The target is a DUF7674 domain-containing protein from Nocardioides.

Target sequence: MTVEADLTNRLVSEASELKLLLDAHLEDQEGEILPYLFMGDVASWLDEQSRKQPERASAIARWLEGEFAEGDFDVRNLIDVGIVEMLPALPDGAPVLDLLGPELRARAEVAGLMS

Starting nanobody, numbered sequentially along the chain: EVQLVESGGGVVQPGGSLRLSCAASGFTFKYANLYWYRQAAGIERELIASINYLGATRYVDSVKGRFTISRDNSENTMYLQMNSLRAEDTGLYYCAARNMSDGDYPSRDGERYWGQGTLVTVSS

The predicted pose of the binder on its target:
């Protein structure tokens, strides 16, 4: 199992709401997990949840910050490129960007989302 | 074989406009995040604009309001419209891409696909 597939499975375990997203992804991708594409769906979901259920979105953002902080290059790249780069920039992204911990916020700044 | 080919660079006076193109082949363009970088002499390459595969655009402050990034997935081409050009915009402009699909799995950081660059000179 790749590091990317492992992170994907652990994220879906942490946020069971994502199971429906994963099932839809598998249907669209002929039964395969494409982790970077799936994480784009997670980014869209997190953005939506940041407005609808901000405490839940905050918990997932904190989980992602922890995984990023402790992860190897592959984990960090999947979160950075797959999720953070896919988030909306300011001003539209203010709710979800406000939930990011310090390391992920630094990545959002590098991606040009905070300017 | 992945190819990114920039075009549209040239010499222009301050206040002028240029439109850069980046024609892409060899990967699934519609699933790519796309980037414009700029490199002035003696300075490291800097990201100036990007557009992700969902179409969301991003700009650094120094180009906001003057530059517009866009993509045409039917033509496998990304564009950078540059208006109100200034002397500090002089540099070599690179397009870059990161394919997000499994069949064209993103390379590790520092292994994204790059063009060879197109030169923009803003001088009187």
């Amino acid at each position: 199992m790749t590091v990317e597939a492992d992170l994907t499975n652990r994220l879906v375990s942490e946020a069971s709401e994502l199971k429906l997203l994963l099932d839809a992804h598998l249907e669209d991708q002929e039964g395969e997990i494409l982790p970077y594409l799936f994480m784009g769906d997670v980014a869209s979901w997190l953005d939506e949840q940041s407005r609808k259920q901000p405490e839940r979105a905050s918990a997932i953002a904190r989980w992602l910050e922890g995984e990023f902080a402790e992860g190897d290059f592959d984990v960090r790249n999947l979160i950075d490129v797959g999720i953070v780069e896919m988030l909306p920039a300011l001003p539209d992204g203010a709710p979800v960007l406000d939930l990011l911990g310090p390391e992920l916020r630094a990545r959002a700044e590098v991606a040009g989302l905070m300017s | 074989e992945v190819q990114l080919v920039e075009s549209g660079g040239g010499v222009v006076q301050p206040g002028g406009s240029l439109r850069l193109s980046c024609a892409a082949s060899g990967f699934t363009f519609k699933y790519a995040n796309l980037y414009w970088y700029r490199q002035a002499a003696g300075i490291e390459r800097e990201l100036i604009a990007s557009i992700n595969y969902l179409g969301a655009t991003r700009y650094v402050d120094s180009v906001k309001g003057r530059f517009t990034i866009s993509r045409d997935n039917s033509e496998n081409t990304m564009y950078l419209q540059m208006n109100s050009l200034r002397a500090e915009d002089t540099g070599l402009y690179y397009c870059a891409a990161r394919n997000m699909s499994d069949g064209d799995y993103p390379s590790r950081d520092g292994e994204r696909y790059w063009g060879q660059g197109t030169l923009v000179t803003v001088s009187s």

All structures and effects on binding here are computed from a model's assessment of the interface, and none is measured.

For M100L/R108D, predicted binding to the target is lower than for the starting design, which remains the incumbent. In the binder's CDR3, Met100 rests against target Tyr36 and Val81, while Arg108 lies on target Phe73 and forms a salt bridge with Asp74. The mutant cannot be placed reliably. An aspartate facing Asp74 could be repelled, but that effect cannot be separated from the loss of methionine.

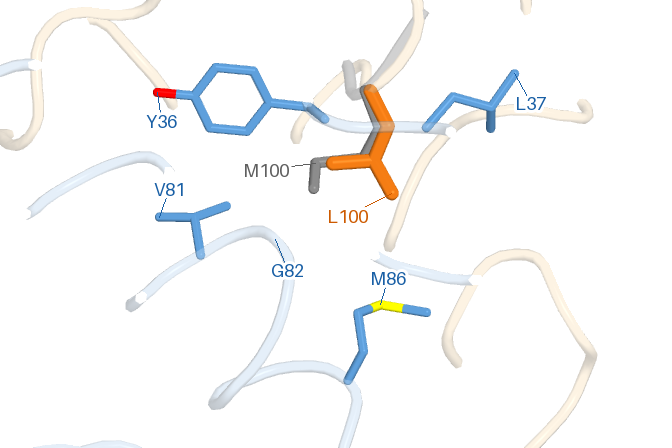
M100L, with the old side chain in gray, the new one in orange, and target Tyr36, Leu37, Val81, Gly82 and Met86 in blue. Only one of the repeated predictions is pictured each time, with dashes for its possible hydrogen bonds; the text follows the consensus of the predictions, so the two can differ.

The modelled interface after N33K/R98W is plausibly less stable. In the incumbent, Asn33 of CDR1 hydrogen-bonds to target Glu85, and Arg98 of CDR3 leans on target Val81. Both replacements are bulkier and may crowd this helical surface, although the mutant has no dependable pose to show it.

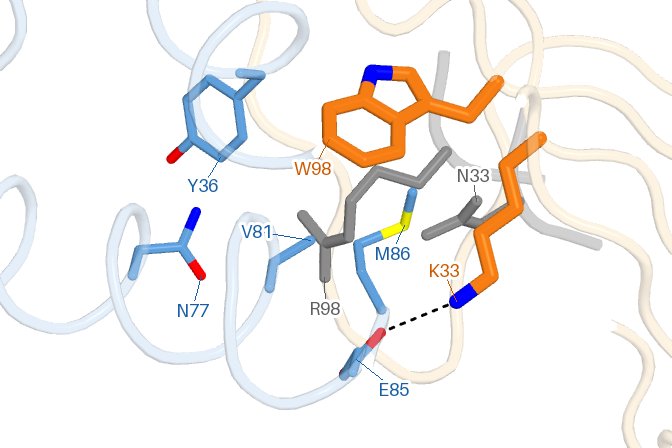
R98W and N33K beside target Tyr36, Asn77, Val81, Glu85 and Met86.

L54K/D104Y is a predicted gain for binding and becomes the incumbent. In CDR2, Lys54 keeps the contact that leucine makes with target Met86, and adds a salt bridge to target Asp41 and hydrogen bonds to Ser44 and the Gly40 backbone. Its hydrocarbon stem and charged tip suit a greasy spot with a polar rim. Binder Tyr104 meets target Pro35, where aspartate has no steady partner, while binder Asp109 leaves target Phe73. Either mutation could supply the gain.

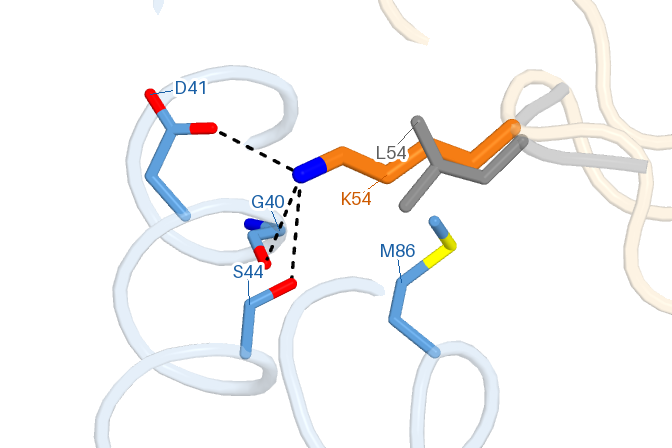
L54K beside target Gly40, Asp41, Ser44 and Met86.

Consider Y105I/P106S, which tends to leave predicted binding alone. Binder Tyr105 and Pro106 only graze target Glu4 and Asn77, respectively, and neither replacement finds a lasting contact. Little seems to be given up or added, and the incumbent stays.

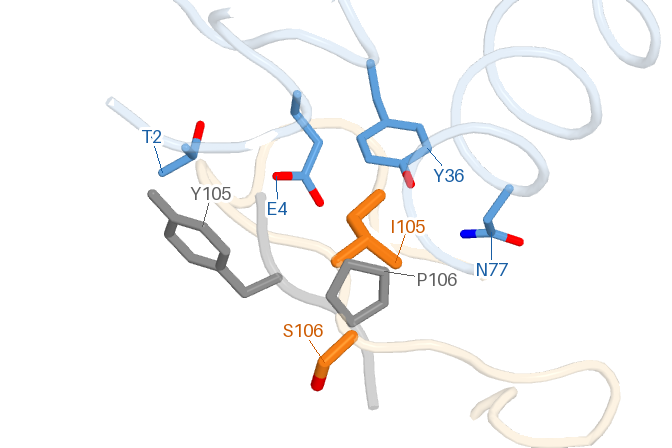
Y105I and P106S near target Thr2, Glu4, Tyr36 and Asn77.

The computed verdict on M100I is strongly detrimental. The incumbent's Met100 lies against target Tyr36 and Val81, and changing this residue alone leaves the binder without a credible pose. Isoleucine is also hydrophobic, so shape is the likely issue: a short, branched side chain may not fit where slender, flexible methionine does. The earlier mutant containing Leu100 agrees with this reading.

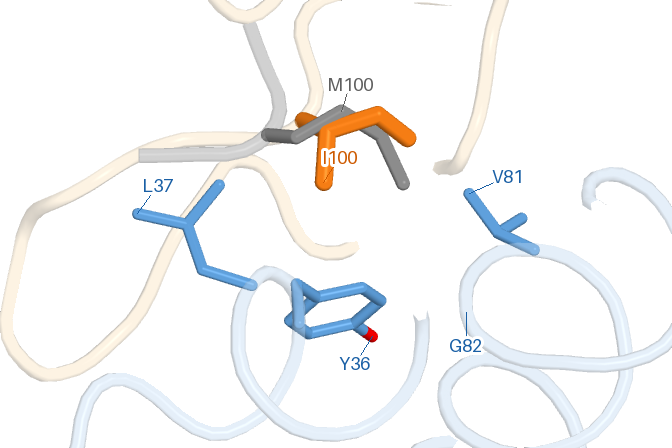
M100I beside target Tyr36, Leu37, Val81 and Gly82.

Given R98A/G103R/Y105I/P106S, the mutant is expected to surpass the incumbent in binding, and all four mutations are carried forward. Binder Ala98 gives up most of arginine's contact with target Val81, and Ile105 settles on target Tyr36. Binder Arg103 skims target residues Glu32 to Leu34, and Ser106 skims target Glu4 and Asp74.

Elsewhere, binder Met100 gains a backbone-to-backbone hydrogen bond with target Leu37, Asn52 bonds to the backbone of target Glu85, and Glu111 reaches target Phe73. Binder Tyr53 and Lys54 lose their bonds to the target backbone. Since Y105I/P106S is neutral alone, the gain probably needs R98A, G103R or both, perhaps by letting CDR3 reseat.

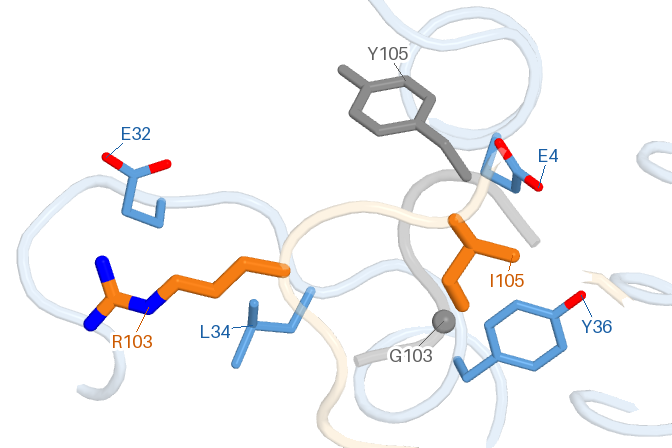
G103R and Y105I near target Glu4, Glu32, Leu34 and Tyr36, with the old binder laid onto the new pose.

For D102N, predicted binding is steady, and the mutation is not kept. Binder Asp102 has no consistent partner in the incumbent, and asparagine merely brushes target Tyr36. The charge at this position appears to matter little.

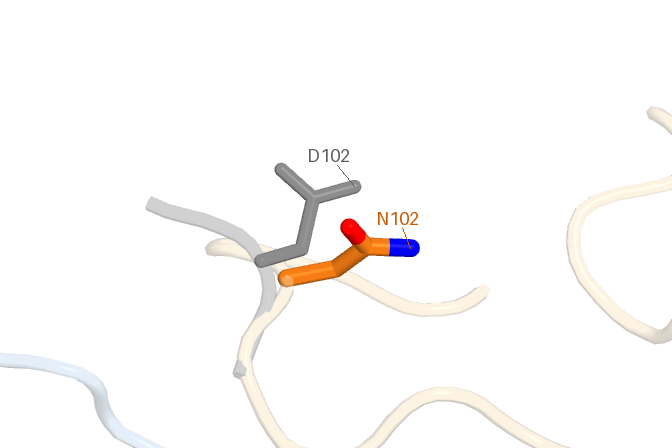
D102N, with no target residue close enough to draw.

The modelled interface after E111M is plausibly as stable as before, so the incumbent stands. Binder Glu111 lies against target Phe73, whereas methionine turns to target Tyr36, and the backbone of binder Tyr59 loses its hydrogen bond to target Ser115. The exchange seems roughly even.

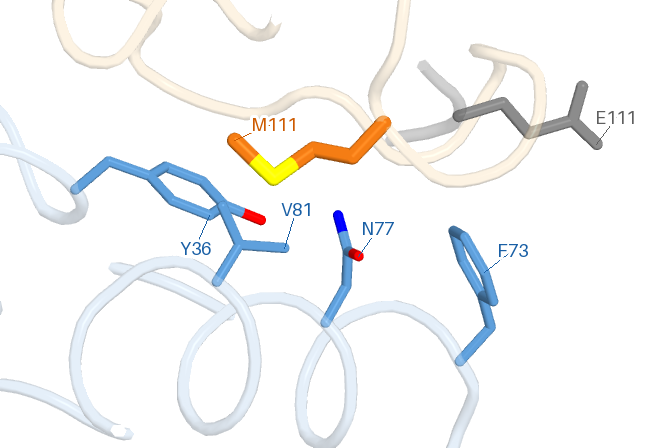
E111M beside target Tyr36, Phe73, Asn77 and Val81.

N33S/A56N/N99D/E111S is a large predicted loss for binding. Binder Ser33 lacks asparagine's hydrogen bond to target Glu85, Ser111 does not hold target Phe73, and position 99 remains out of contact. The pose shifts, and binder Tyr35 and Arg58 also let go of Glu85. New hydrogen bonds, including binder Asn56 to the backbone of target Met86 and binder Tyr31 to target Gln29, do not compensate. The broken network around Glu85 is a likely cause, though no single mutation can be blamed.

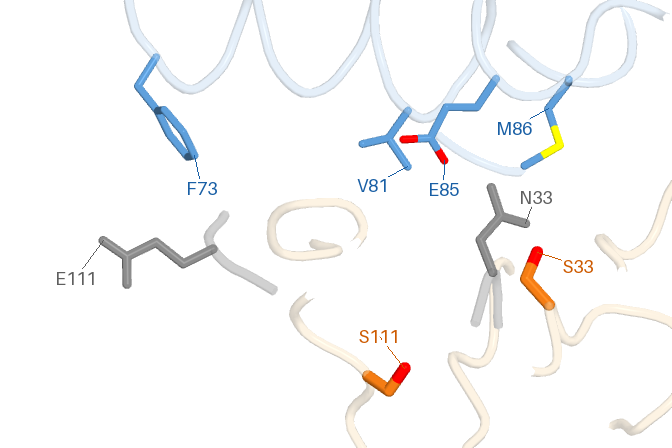
N33S and E111S near target Phe73, Val81, Glu85 and Met86.

Consider Y53F/R58Y, which tends to worsen predicted binding sharply. Binder Phe53 covers target Leu37 and Met86 just as tyrosine does. Binder Arg58, however, hydrogen-bonds to the target backbone at Glu85 and Leu87 and lies along Gly112 and Leu113, and tyrosine retains only the Gly112 contact. Binder Asn33, Asn52 and Tyr59 lose hydrogen bonds too. The contacts point to R58Y, since tyrosine cannot donate to several carbonyls as arginine can, but neither mutation is tested alone.

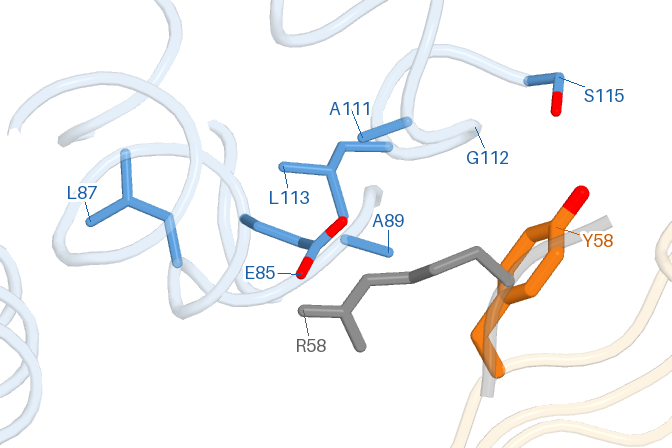
R58Y beside target Glu85, Leu87, Ala89, Ala111, Gly112, Leu113 and Ser115.

On G110S, the computed verdict is detrimental. Binder Gly110 just reaches target Phe73, serine makes no lasting contact, and neighboring Glu111 comes off that ring. E111M gives up the same contact at no net cost, so the contacts explain this poorly. Glycine may allow a loop shape that serine disfavors.

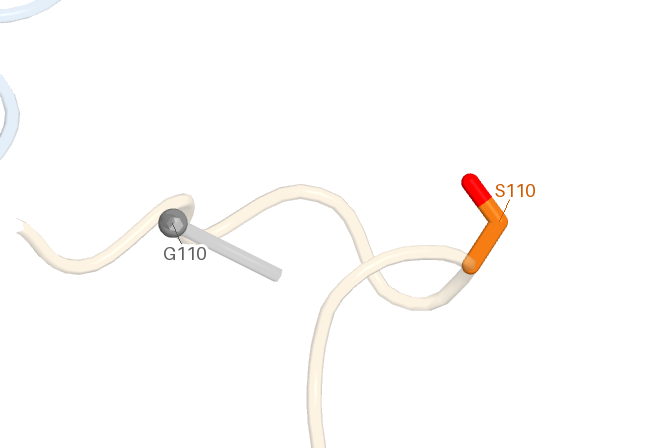
G110S, with the old binder laid onto the new pose and no target residue close enough to draw.

Given E111G, the mutant is expected to far surpass the incumbent in binding, and it takes over. Glycine keeps only a trace of glutamate's contact with target Phe73, but binder Ser107 now sits against the ring and binder Arg112 hydrogen-bonds to target Asn77. The benefit therefore looks indirect. Methionine also removes the charge here without helping, which suggests that glycine's small size or backbone freedom lets its neighbors settle.

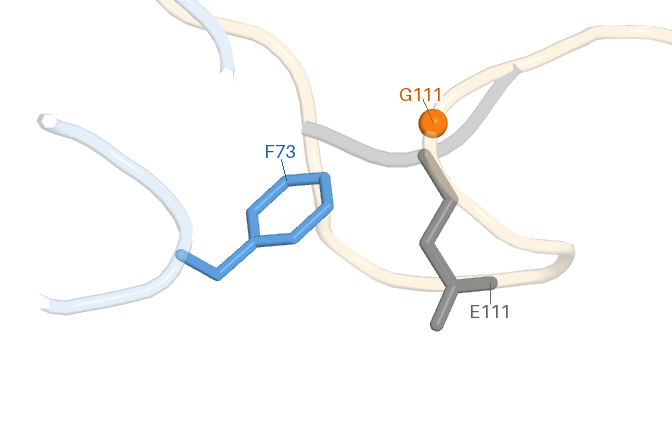
E111G beside target Phe73.

For Y31T/Y104R, predicted binding is higher, and both mutations join the incumbent. Binder Thr31 preserves tyrosine's contact with target Leu37. Binder Tyr104 by now rests on target Glu4, and arginine keeps that contact while adding salt bridges to Glu4 and Asp74. Pairing with these acidic residues is the more evident explanation, although a contribution from Thr31 cannot be excluded.

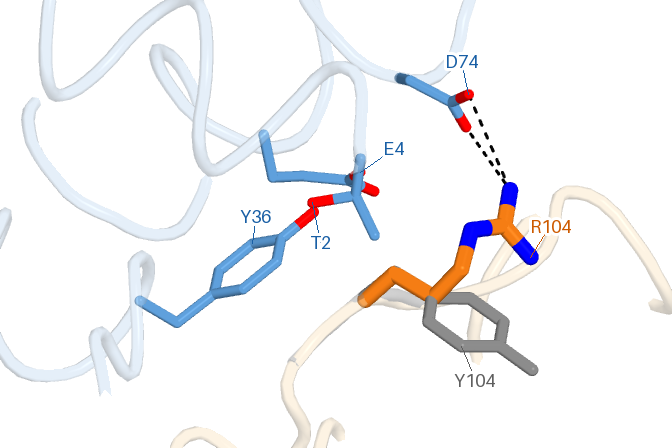
Y104R near target Thr2, Glu4, Tyr36 and Asp74.

The modelled interface after S50Y/K54H is plausibly much less stable. Binder Ser50 hardly reaches target Ala111, whereas tyrosine presses on both Ala111 and Glu85 and bonds to the latter's backbone. Binder Asn52 and Arg58 lose their own bonds to that backbone, so the ring may displace them. Binder His54 stays on target Met86 but lacks lysine's links to Asp41 and Ser44, as might be expected of a shorter, mostly uncharged side chain. Both changes could be costly.

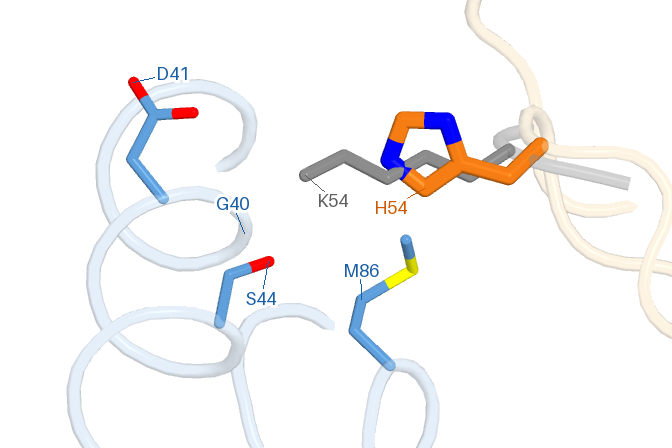
K54H beside target Gly40, Asp41, Ser44 and Met86.

M100P/R103A/I105Y/R112E is a heavy predicted loss for binding, with no trustworthy pose. In the incumbent, Met100 and Ile105 both lie on target Tyr36, while Arg103 and Arg112 now form salt bridges with target Glu32 and Glu85, respectively. Alanine removes one positive charge and glutamate reverses the other. Proline has no amide hydrogen and may disrupt the backbone bond to target Leu37. The share of each is unknown.

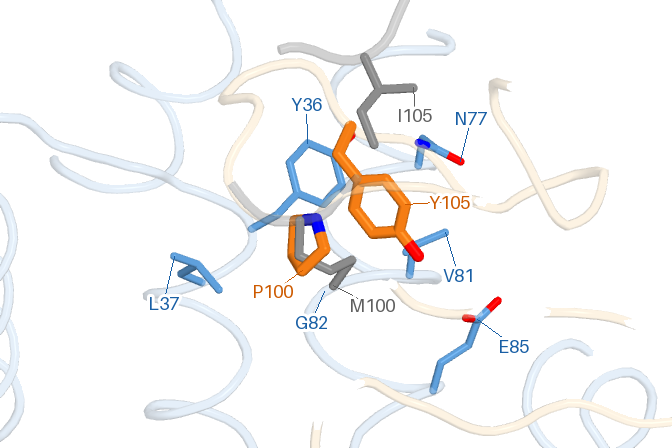
I105Y and M100P laid onto the earlier design's pose, near target Tyr36, Leu37, Asn77, Val81, Gly82 and Glu85.

Consider I105W/R112W, which tends to worsen predicted binding greatly. Tryptophan may be too large where binder Ile105 meets target Tyr36, and it cannot reproduce the charged end that binder Arg112 offers target Asn77 and Glu85. The mutant has no convincing placement, so both explanations rest on the incumbent's contacts.

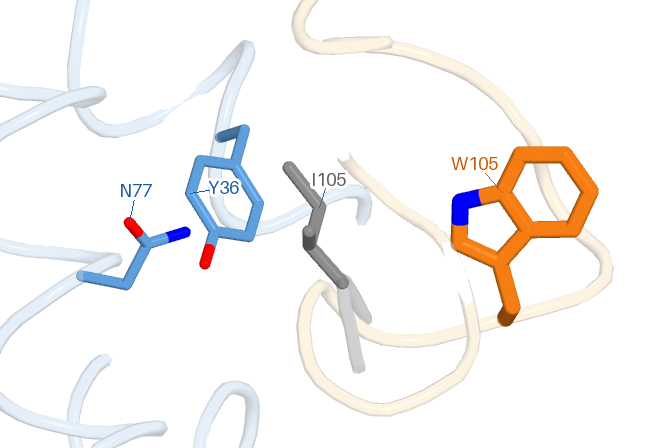
I105W laid onto the earlier design's pose, near target Tyr36 and Asn77.

The M100P/R104D/I105L/R112L mutant receives a computed verdict of severely detrimental, and its pose is unresolved. Binder Asp104 would bring a negative charge to target Glu4 and Asp74, and Leu112 cannot pair with target Glu85. Proline again removes the methionine that covers target Tyr36, Leu37 and Val81. Any effect of the milder I105L is hidden among these changes.

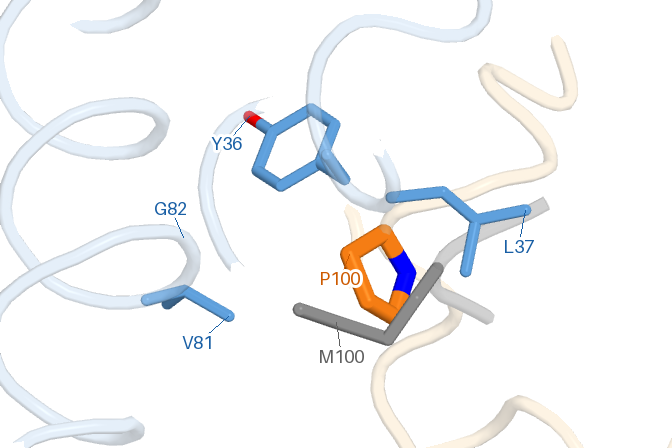
M100P laid onto the earlier design's pose, near target Tyr36, Leu37, Val81 and Gly82.

Given Y53R/R104P, the mutant is expected to fall far short of the incumbent in binding. Arginine puts a charge where binder Tyr53 covers the target's hydrophobic Leu37 and Met86. Proline removes the salt bridges from binder Arg104 to target Glu4 and Asp74, and it constrains the loop. Either could account for the result, and there is no reliable pose to distinguish them.

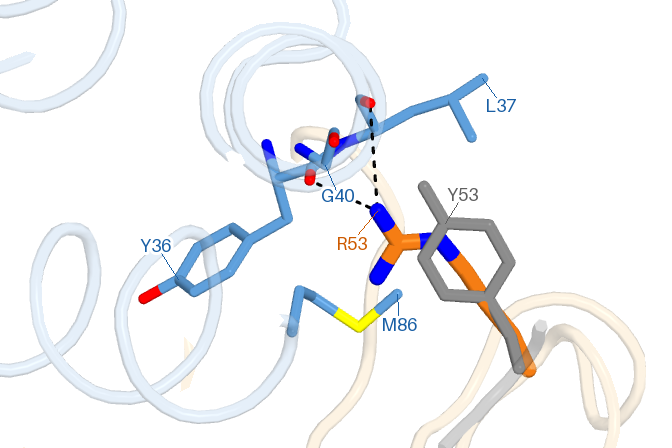
Y53R beside target Tyr36, Leu37, Gly40 and Met86.

The top-ranked design carries Y31T/L54K/R98A/G103R/D104R/Y105I/P106S/E111G. Its interface is modelled with confidence, and it is predicted to bind far better than the start.

Final sequence: EVQLVESGGGVVQPGGSLRLSCAASGFTFKTANLYWYRQAAGIERELIASINYKGATRYVDSVKGRFTISRDNSENTMYLQMNSLRAEDTGLYYCAAANMSDRRISSRDGGRYWGQGTLVTVSS

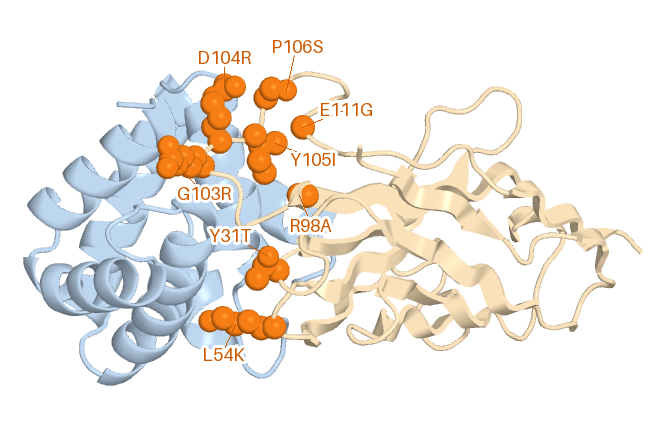
The whole final complex, with the target pale blue, the binder pale orange and side chains that differ from the start as orange spheres.

The predictions favor a binder that covers the target's hydrophobic Tyr36, Leu37, Val81 and Met86, here with Met100, Tyr53 and Ile105. The case for unbranched methionine at position 100 is the clearest, because a single mutation tests it. They also favor an intact polar network around target Glu85: binder Asn33, Tyr35 and Arg112 engage its side chain, while Asn52 and Arg58 hold its backbone.

Around this center, long positive side chains appear to suit the target's acidic residues. Binder Lys54 pairs with target Asp41, Arg103 with target Glu32, and Arg104 with target Glu4 and Asp74, though each is tested only alongside other mutations. Near target Phe73, single mutations support glycine at binder positions 110 and 111, probably for the loop shape it permits.

The predictions argue against branching or proline at binder position 100. Less directly, they argue against removing or reversing the paired positive charges, placing a charge at position 53, or adding bulk near target Glu85 at the expense of the hydrogen bonds already there.